The target is the C-terminal domain of beta-galactosidase from Pediococcus pentosaceus.

Target sequence: MDKYSLRDSQIPFENTDAHLSVQVRQDERQKYYFITNYTDNKQIALFKDSYTEMLSGNSLNGSTTLEPYQVIVATKD

Starting minibinder: SKEELLEELKKILDKLKEYFKTKDPKLYKKIKSYFKSIEKLIKFVESNPDASIVIIEALVEIIFIFYSKVLN

The predicted pose of the binder on its target:
């Protein structure tokens, strides 16, 4: 029962000091990482591993730019 | 239901847009990409019957977070 206070959403990118917010959800098929740039500036996510961008189906496996206030969804099985 | 939650999300999003257009038009111009991003995700869910309800649930929470971070 000690895991009910999950303080750490697993962060899919290695530059944790980026001004990016991450929300994690999971269903029976996969995890969804909702990544939001809450700033007026472009932000770069350096993905740790290979993720899939849900809308396009493209691989996220390196540097990905989020426009100001952009939301993207990364998936991993 | 997934469809009911999606309609509620659309209503919340429309109210939020009107709020920013009225209260802070300069900020609204800056945050248009936020609304575009959410609208694209809504269209994805509408176009894909197999899209999980968790996507809609997360978008509702993201709007709450947006309200907290941008207005405070």
């Amino acid at each position: 029962m000690d895991k009910y206070s999950l303080r750490d959403s697993q962060i899919p990118f290695e530059n944790t000091d980026a001004h990016l917010s991450v929300q994690v959800r999971q269903d029976e098929r996969q995890k969804y990482y909702f990544i939001t740039n809450y700033t007026d500036n472009k932000q770069i996510a350096l993905f740790k591993d290979s993720y899939t961008e849900m809308l396009s189906g493209n691989s996220l496996n390196g540097s990905t730019t989020l426009e100001p206030y952009q939301v993207i969804v990364a998936t991993k099985d | 239901s997934k469809e009911e939650l999606l309609e509620e999300l659309k209503k919340i999003l429309d109210k939020l847009k009107e709020y920013f257009k009225t209260k802070d038009p300069k900020l609204y111009k800056k945050i248009k990409s936020y609304f575009k991003s959410i609208e694209k995700l809504i269209k994805f869910v509408e176009s894909n019957p197999d899209a999980s309800i968790v996507i809609i649930e997360a978008l509702v929470e993201i709007i709450f977070i947006f309200y907290s971070k941008v207005l405070n």

All structures and outcomes here come from computer prediction, with nothing measured in the laboratory.

## Trial 1: F44L

Problem: F44, on the binder's second helix, rests against target M54 and L55. What does F44L do?

Solution: It underperforms the starting design in silico. Leucine keeps M54 but loses L55, probably because it covers less of this hydrophobic patch than the ring does. The start remains the running best.

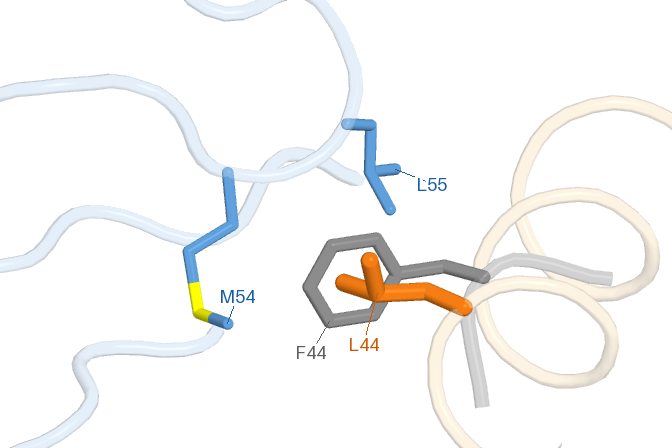
F44L beside target M54 and L55, with the old side chain gray, the new one orange and target residues blue. In every panel, a dashed line is a polar contact in that particular model; the text follows the consensus of the predictions, so the two can differ.

## Trial 2: I62T

Problem: I62, on the binder's third helix, packs against target F34, and its backbone hydrogen-bonds to target Y38. How does I62T compare?

Solution: The prediction is about level, and the mutation is not kept. Threonine gives up those contacts and hydrogen-bonds to target Q23, so a polar gain may offset the losses.

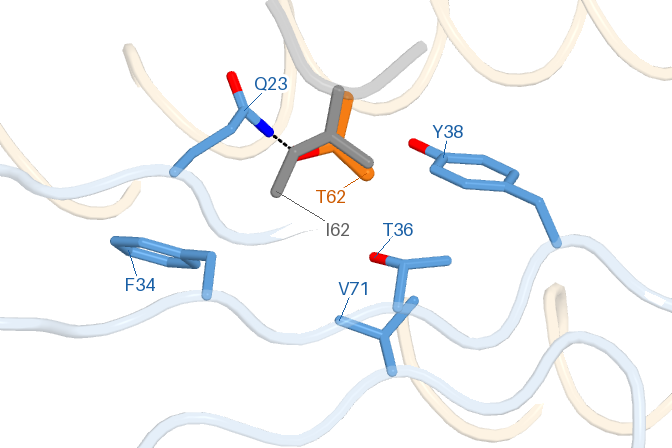
I62T with target Q23, F34, T36 and Y38.

## Trial 3: E61D

Problem: Binder E61, on the third helix, forms a salt bridge with target R25. What happens when E61D shortens it?

Solution: Predicted binding is essentially unchanged, so E61 stays. Aspartate still reaches R25, suggesting that charge matters more here than length.

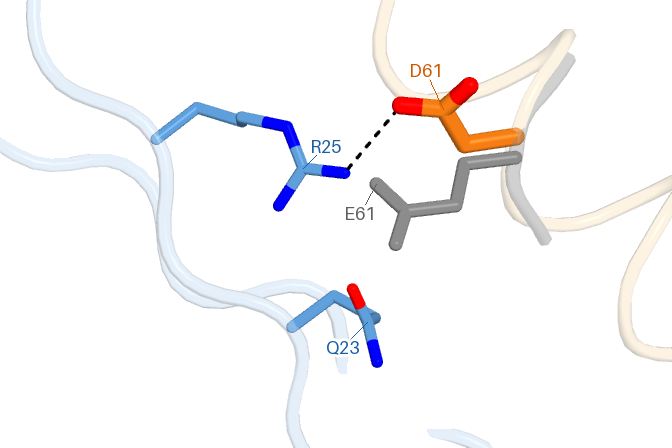
E61D near target Q23 and R25.

## Trial 4: Y34T

Problem: Binder Y34, on the second helix, lies against target Y69 and V71 and shares a backbone hydrogen bond with Y69. How does Y34T fare?

Solution: It comes out behind in the prediction and is dropped. Threonine keeps the backbone bond and adds its own to the Y69 backbone, but the packing disappears. The ring's broad surface is probably worth more than the added bond.

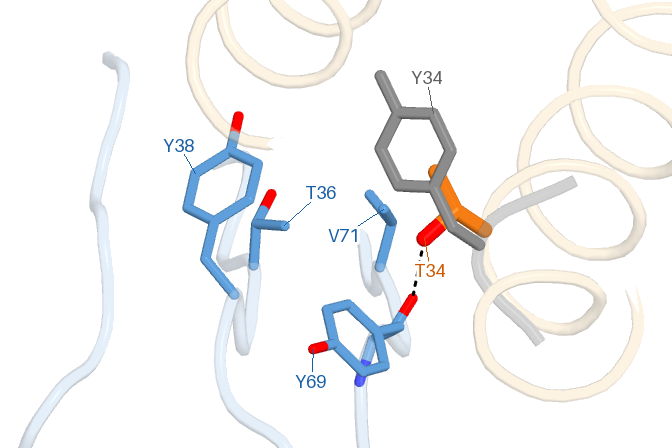
Y34T with target Y69 and V71.

## Trial 5: K29N, A58V, I65T

Problem: Binder K29 has no steady target contact. On the third helix, A58 sits against target R25 and F34, and I65 against target Q23 and Y38. What follows from K29N, A58V and I65T together?

Solution: The set is predicted to weaken binding greatly and is discarded. N29 stays clear of the target, V58 keeps alanine's partners, and T65 holds only Y38. Binder V54 and F66 lose target Y32 and Y38, respectively. Valine may crowd a tight site, but no mutation is tested alone.

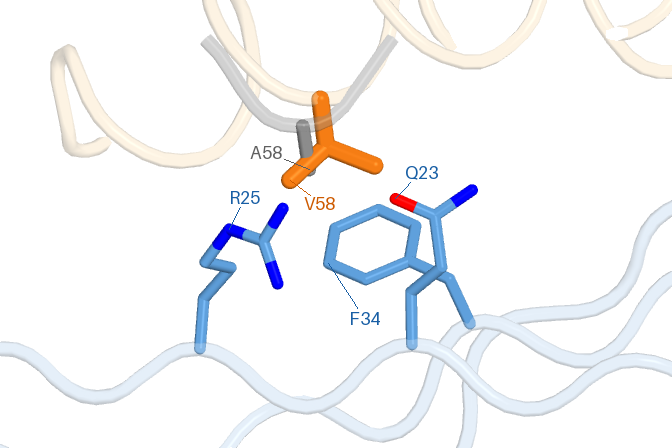
A58V among target Q23, R25 and F34.

## Trial 6: F44T, E61D, K69F

Problem: Binder F44 covers target M54 and L55, E61 pairs with target R25, and K69, late in the third helix, leans on target Y38. What do F44T, E61D and K69F yield?

Solution: The variant falls far behind in the prediction and is set aside. D61 and F69 keep their partners, whereas T44 only grazes L55. Since E61D alone is neutral and F44L is unfavorable, the uncovered hydrophobic patch is the leading suspect, though K69F may contribute.

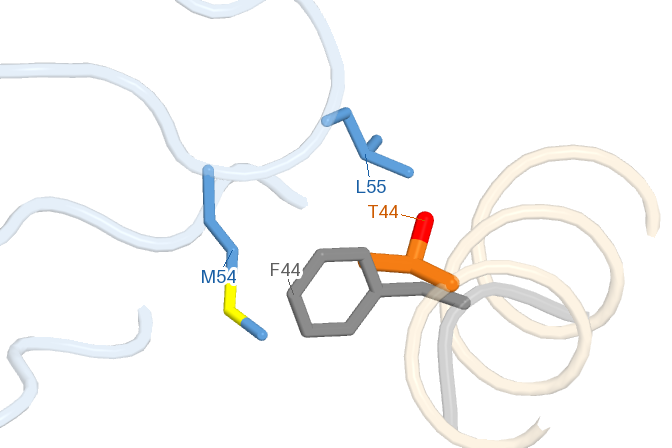
F44T beside target M54 and L55.

## Trial 7: S33T, L59V, I65W

Problem: Binder S33, on the second helix, brushes target P68, Y69 and Q70. On the third, L59 grazes target F34, and I65 meets target Q23 and Y38. How do S33T, L59V and I65W perform?

Solution: Together they underperform in silico and are not retained. T33 packs on Q70, V59 has no steady contact, and W65 lies on target S21 and Y38. Binder I62 and F66 lose their contacts with Y38, so the bulky tryptophan may be displacing its neighbors, though its share is uncertain.

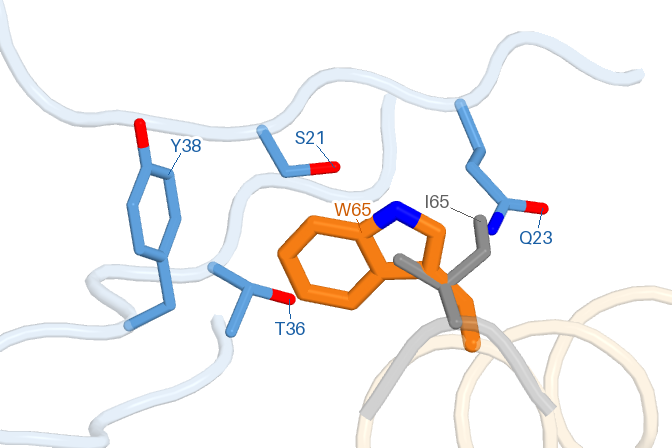
I65W with target S21, Q23 and Y38.

## Trial 8: S37M

Problem: Binder S37, on the second helix, touches target V71 and hydrogen-bonds to its backbone. What is the effect of S37M?

Solution: Predicted binding weakens, and serine stays. Methionine still touches V71 but has no hydroxyl for the hydrogen bond, and binder Y34 loses its backbone bond to target Y69. The likely trouble is that methionine finds no new partner in return.

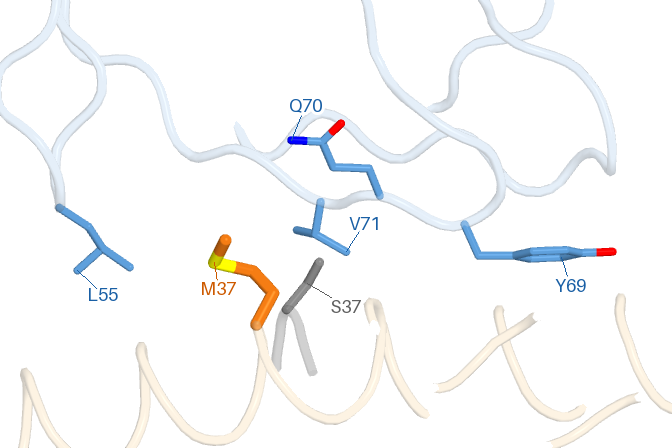
S37M near target Y69, Q70 and V71.

## Trial 9: K30P, K40L, F66E

Problem: On the binder's second helix, K30 forms a salt bridge with target D40, and K40 skims target L55. F66, on the third, packs against target Y38. Where do K30P, K40L and F66E leave the design?

Solution: It lands far behind in the prediction and is abandoned. P30 meets target Y69, L40 packs on L55, and E66 shifts to target T36. The salt bridge is gone, along with backbone bonds to target Y69 and Y38. Proline may distort the helix and glutamate may suit aromatic surroundings poorly, but their effects cannot be separated.

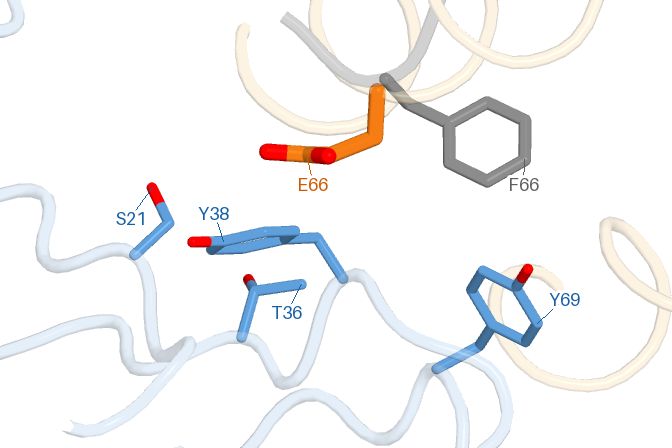
F66E with target T36, Y38 and Y69.

## Trial 10: I55M

Problem: Binder I55, early in the third helix, nestles against target Y32, F34 and M54. What does I55M change?

Solution: It is predicted to weaken binding sharply, so isoleucine stays. Methionine keeps Y32 and F34 but loses target M54. That hardly explains so large a drop; perhaps the stiff, branched isoleucine fits this hollow better than a flexible chain.

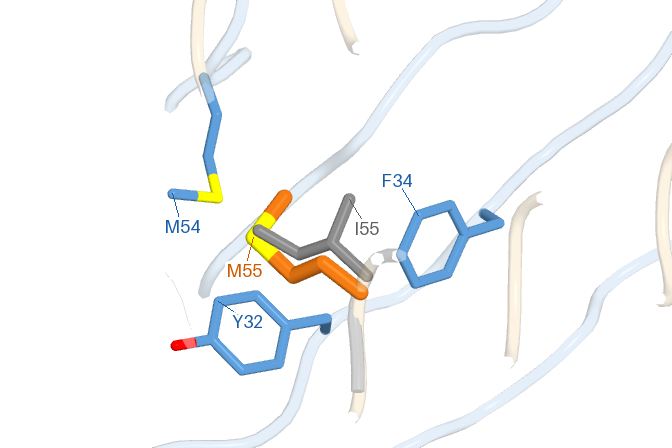
I55M among target Y32, F34 and M54.

## Trial 11: K40E, V54M, A58D

Problem: Binder K40 lightly touches target L55. On the third helix, V54 packs against target R25 and Y32, and A58 against R25 and F34. What comes of K40E, V54M and A58D?

Solution: The variant underperforms badly in silico and is discarded. The prediction cannot place it reliably on the target, so there are no new contacts to read. Burying an aspartate against F34 could be costly, but that is conjecture.

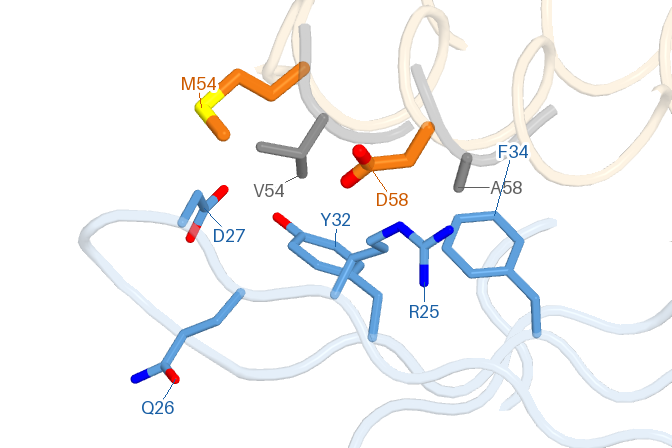
V54M and A58D with target R25, Y32 and F34.

## Trial 12: F44N, I55M, F66L

Problem: Binder F44 contacts target M54 and L55, I55 contacts target Y32, F34 and M54, and F66 contacts target Y38. How do F44N, I55M and F66L fare together?

Solution: They come out far behind in the prediction, with no trustworthy bound arrangement, and none is kept. I55M is already very unfavorable alone, and removing both aromatic rings plausibly adds to the cost.

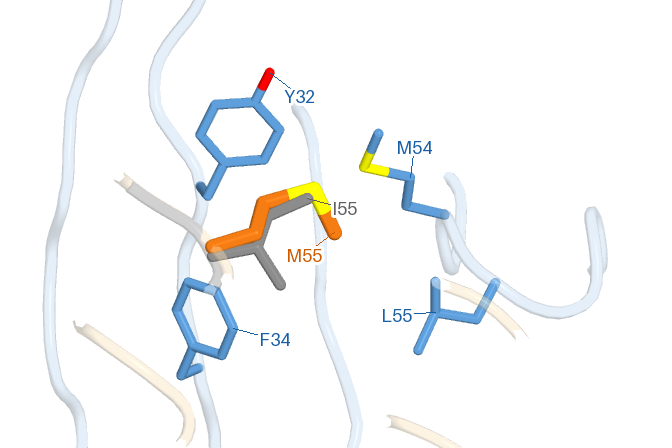
I55M near target Y32, F34, M54 and L55.

## Trial 13: S37L

Problem: Binder S37 rests on target V71 and hydrogen-bonds to its backbone. What does S37L do there?

Solution: Predicted binding drops steeply, and the mutation is dropped too. Like methionine, leucine touches only V71, and the hydrogen bonds from binder S37 and Y34 vanish. Again the loss appears uncompensated, though the contacts do not show why leucine costs more.

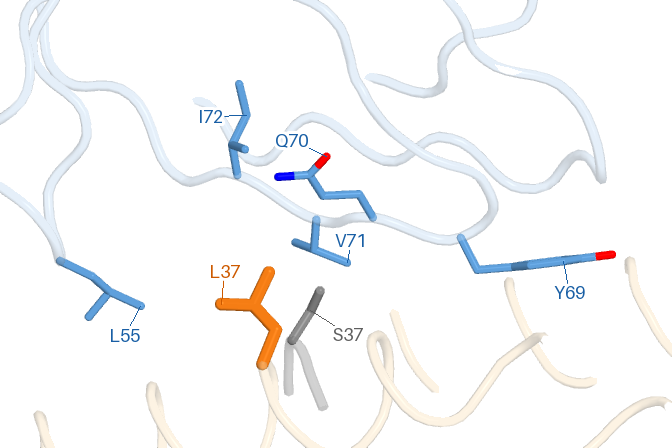
S37L beside target Y69, Q70 and V71.

## Trial 14: E61I

Problem: Binder E61 pairs its negative charge with target R25. What is the outcome of E61I?

Solution: It underperforms in silico, so glutamate remains. Isoleucine packs on target Q23 but cannot form the salt bridge. Read alongside the neutral E61D, this suggests that the position needs an acid.

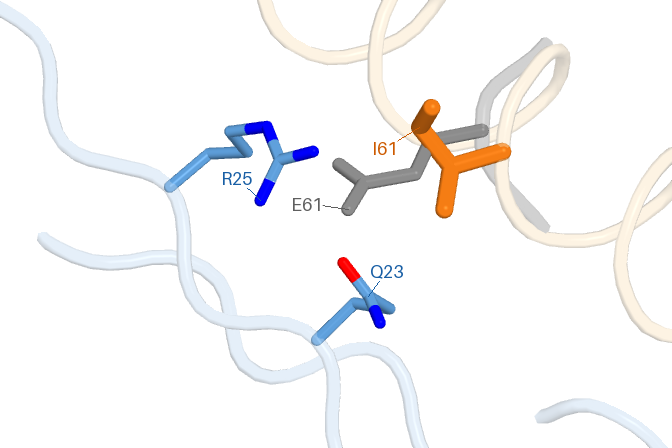
E61I with target Q23 and R25.

## Trial 15: S52G, E61D, K69L

Problem: Binder S52, in the loop before the third helix, touches and hydrogen-bonds to target D27. E61 pairs with target R25, and K69 rests on target Y38. What do S52G, E61D and K69L produce?

Solution: The combination is predicted to weaken binding and is not adopted. D61 and L69 keep their partners, but G52 has no steady contact, and binder F66 leaves Y38. With E61D neutral alone, the cost probably comes from the lost D27 bond, from K69L, or from both.

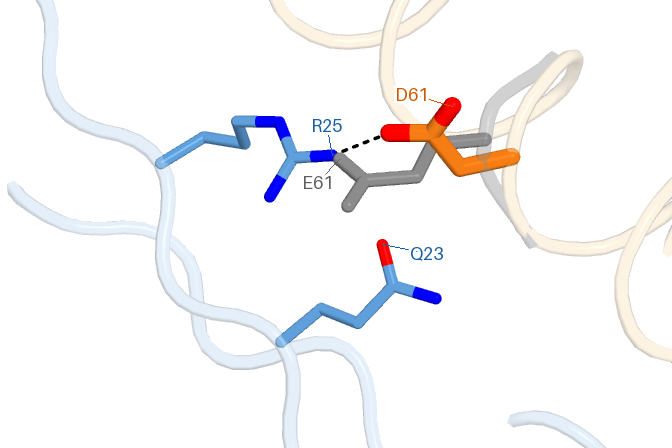
E61D alongside target Q23 and R25.

## Trial 16: S33G, F44I, I62Q

Problem: Binder S33 brushes target P68, Y69 and Q70, and F44 covers target M54 and L55. I62 packs on target F34, with a backbone bond to target Y38. How do S33G, F44I and I62Q compare with the running best?

Solution: They trail it by a wide margin in the prediction and are discarded. G33 skims Y69, I44 holds only L55, and Q62 touches target Q23 and hydrogen-bonds to Y38. Binder S37 loses its bond to target V71. Thinner coverage at position 44 and a helix loosened by glycine are possible causes, neither isolated here.

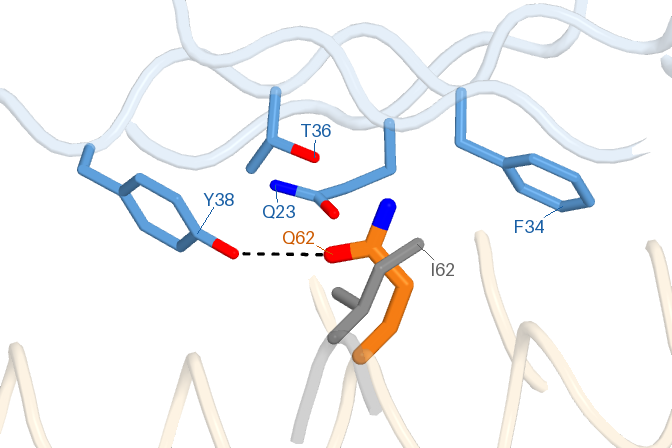
I62Q with target Q23, F34, T36 and Y38.

## Trial 17: K30I, Y34D, L59W

Problem: Binder K30 pairs with target D40, Y34 packs on target Y69 and V71 with a backbone bond to Y69, and L59 grazes target F34. What happens with K30I, Y34D and L59W?

Solution: The variant greatly underperforms in silico, with no dependable placement on the target, and is set aside. Losing the tyrosine ring is a plausible contributor, given Y34T, but the removed positive charge and the bulk at position 59 could also matter.

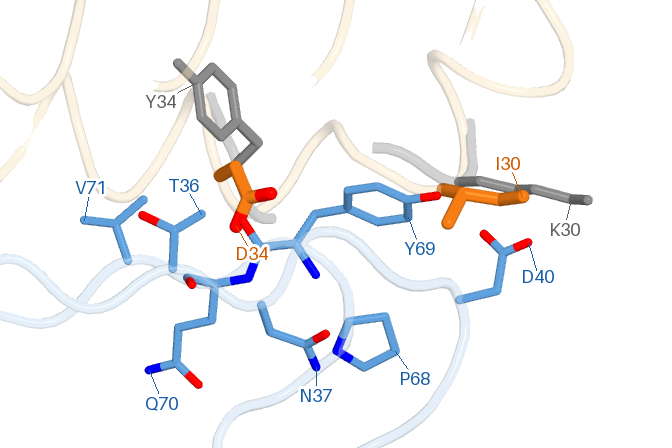
Y34D and K30I, laid onto the earlier design's pose, near target D40, Y69 and V71.

## Trial 18: I62N

Problem: Binder I62 lies against target F34, and its backbone bonds to target Y38. What does I62N do?

Solution: It is predicted to strengthen binding and becomes the running best. Asparagine packs on target Q23 and hydrogen-bonds to both Q23 and target T36, while the backbone of binder A58 gains a bond to Q23. The short amide seems to bridge these polar residues, whereas threonine bonds only to Q23 and the longer glutamine, tried among other mutations, bonds to Y38 instead.

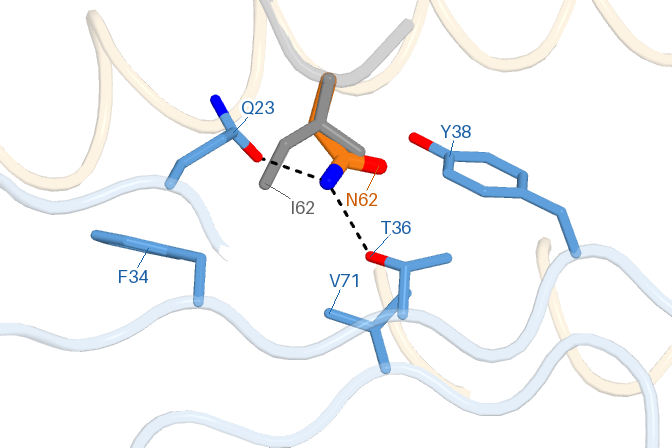
I62N among target Q23, F34, T36 and Y38.

## Trial 19: I31M, S33T, S37W

Problem: On the second helix of the I62N design, I31 packs on target Y69, S33 brushes target P68 and Y69, and S37 touches target V71 and bonds to its backbone. What do I31M, S33T and S37W yield?

Solution: The set comes out ahead in the prediction, and all three mutations are carried forward. M31 has no steady contact, T33 packs on Y69, and W37 spreads over target E67, Y69 and Q70 while hydrogen-bonding to the P68 backbone. Binder Y34 loses its backbone bond to Y69, as with S37M and S37L. Tryptophan's wide ring and NH donor may repay that loss by reaching new partners, although credit belongs to the set as a whole.

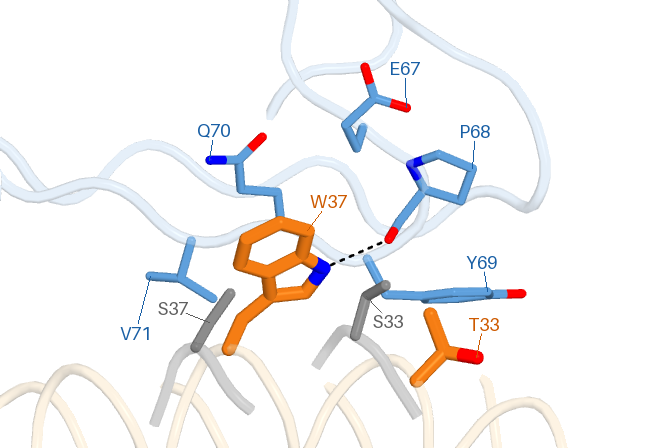
S37W and S33T with target E67, P68, Y69, Q70 and V71.

## What the target wants

The overall best design carries I31M, S33T, S37W and I62N. It far outperforms the start in silico, and its interface is predicted with confidence.

Final sequence: SKEELLEELKKILDKLKEYFKTKDPKLYKKMKTYFKWIEKLIKFVESNPDASIVIIEALVENIFIFYSKVLN

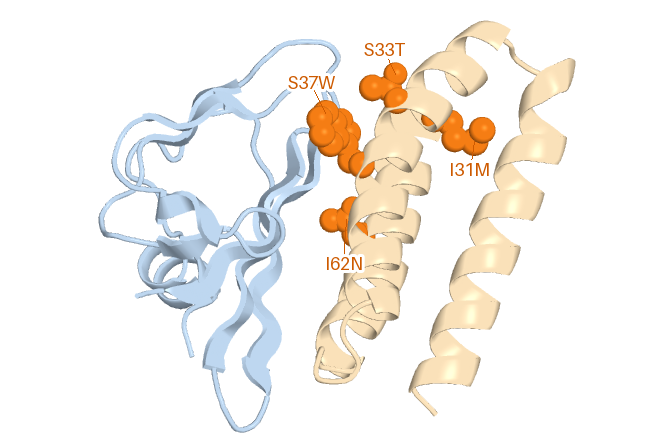
The final complex, with the target pale blue, the binder pale orange and side chains that differ from the start as orange spheres.

Along the binder's second helix, the predictions favor broad aromatic side chains: Y34 against target Y69 and V71, and F44 over target M54 and L55, with binder I38 and L41 packing between them. At position 37 they favor serine or, together with M31 and T33, tryptophan, both of which can hydrogen-bond to the target backbone.

Along the third helix, they favor branched I55 against target Y32 and F34, an acid at 61 for target R25, and asparagine at 62 for target Q23 and T36. The evidence for keeping small A58, the packing of I65 and F66 on target Y38, the K30 salt bridge to target D40 and the S52 bond to target D27 is less direct, because these change only in combinations.

The predictions argue against shrinking the rings at binder positions 34 and 44, placing methionine at 55, removing the charge at 61, or putting methionine or leucine at 37.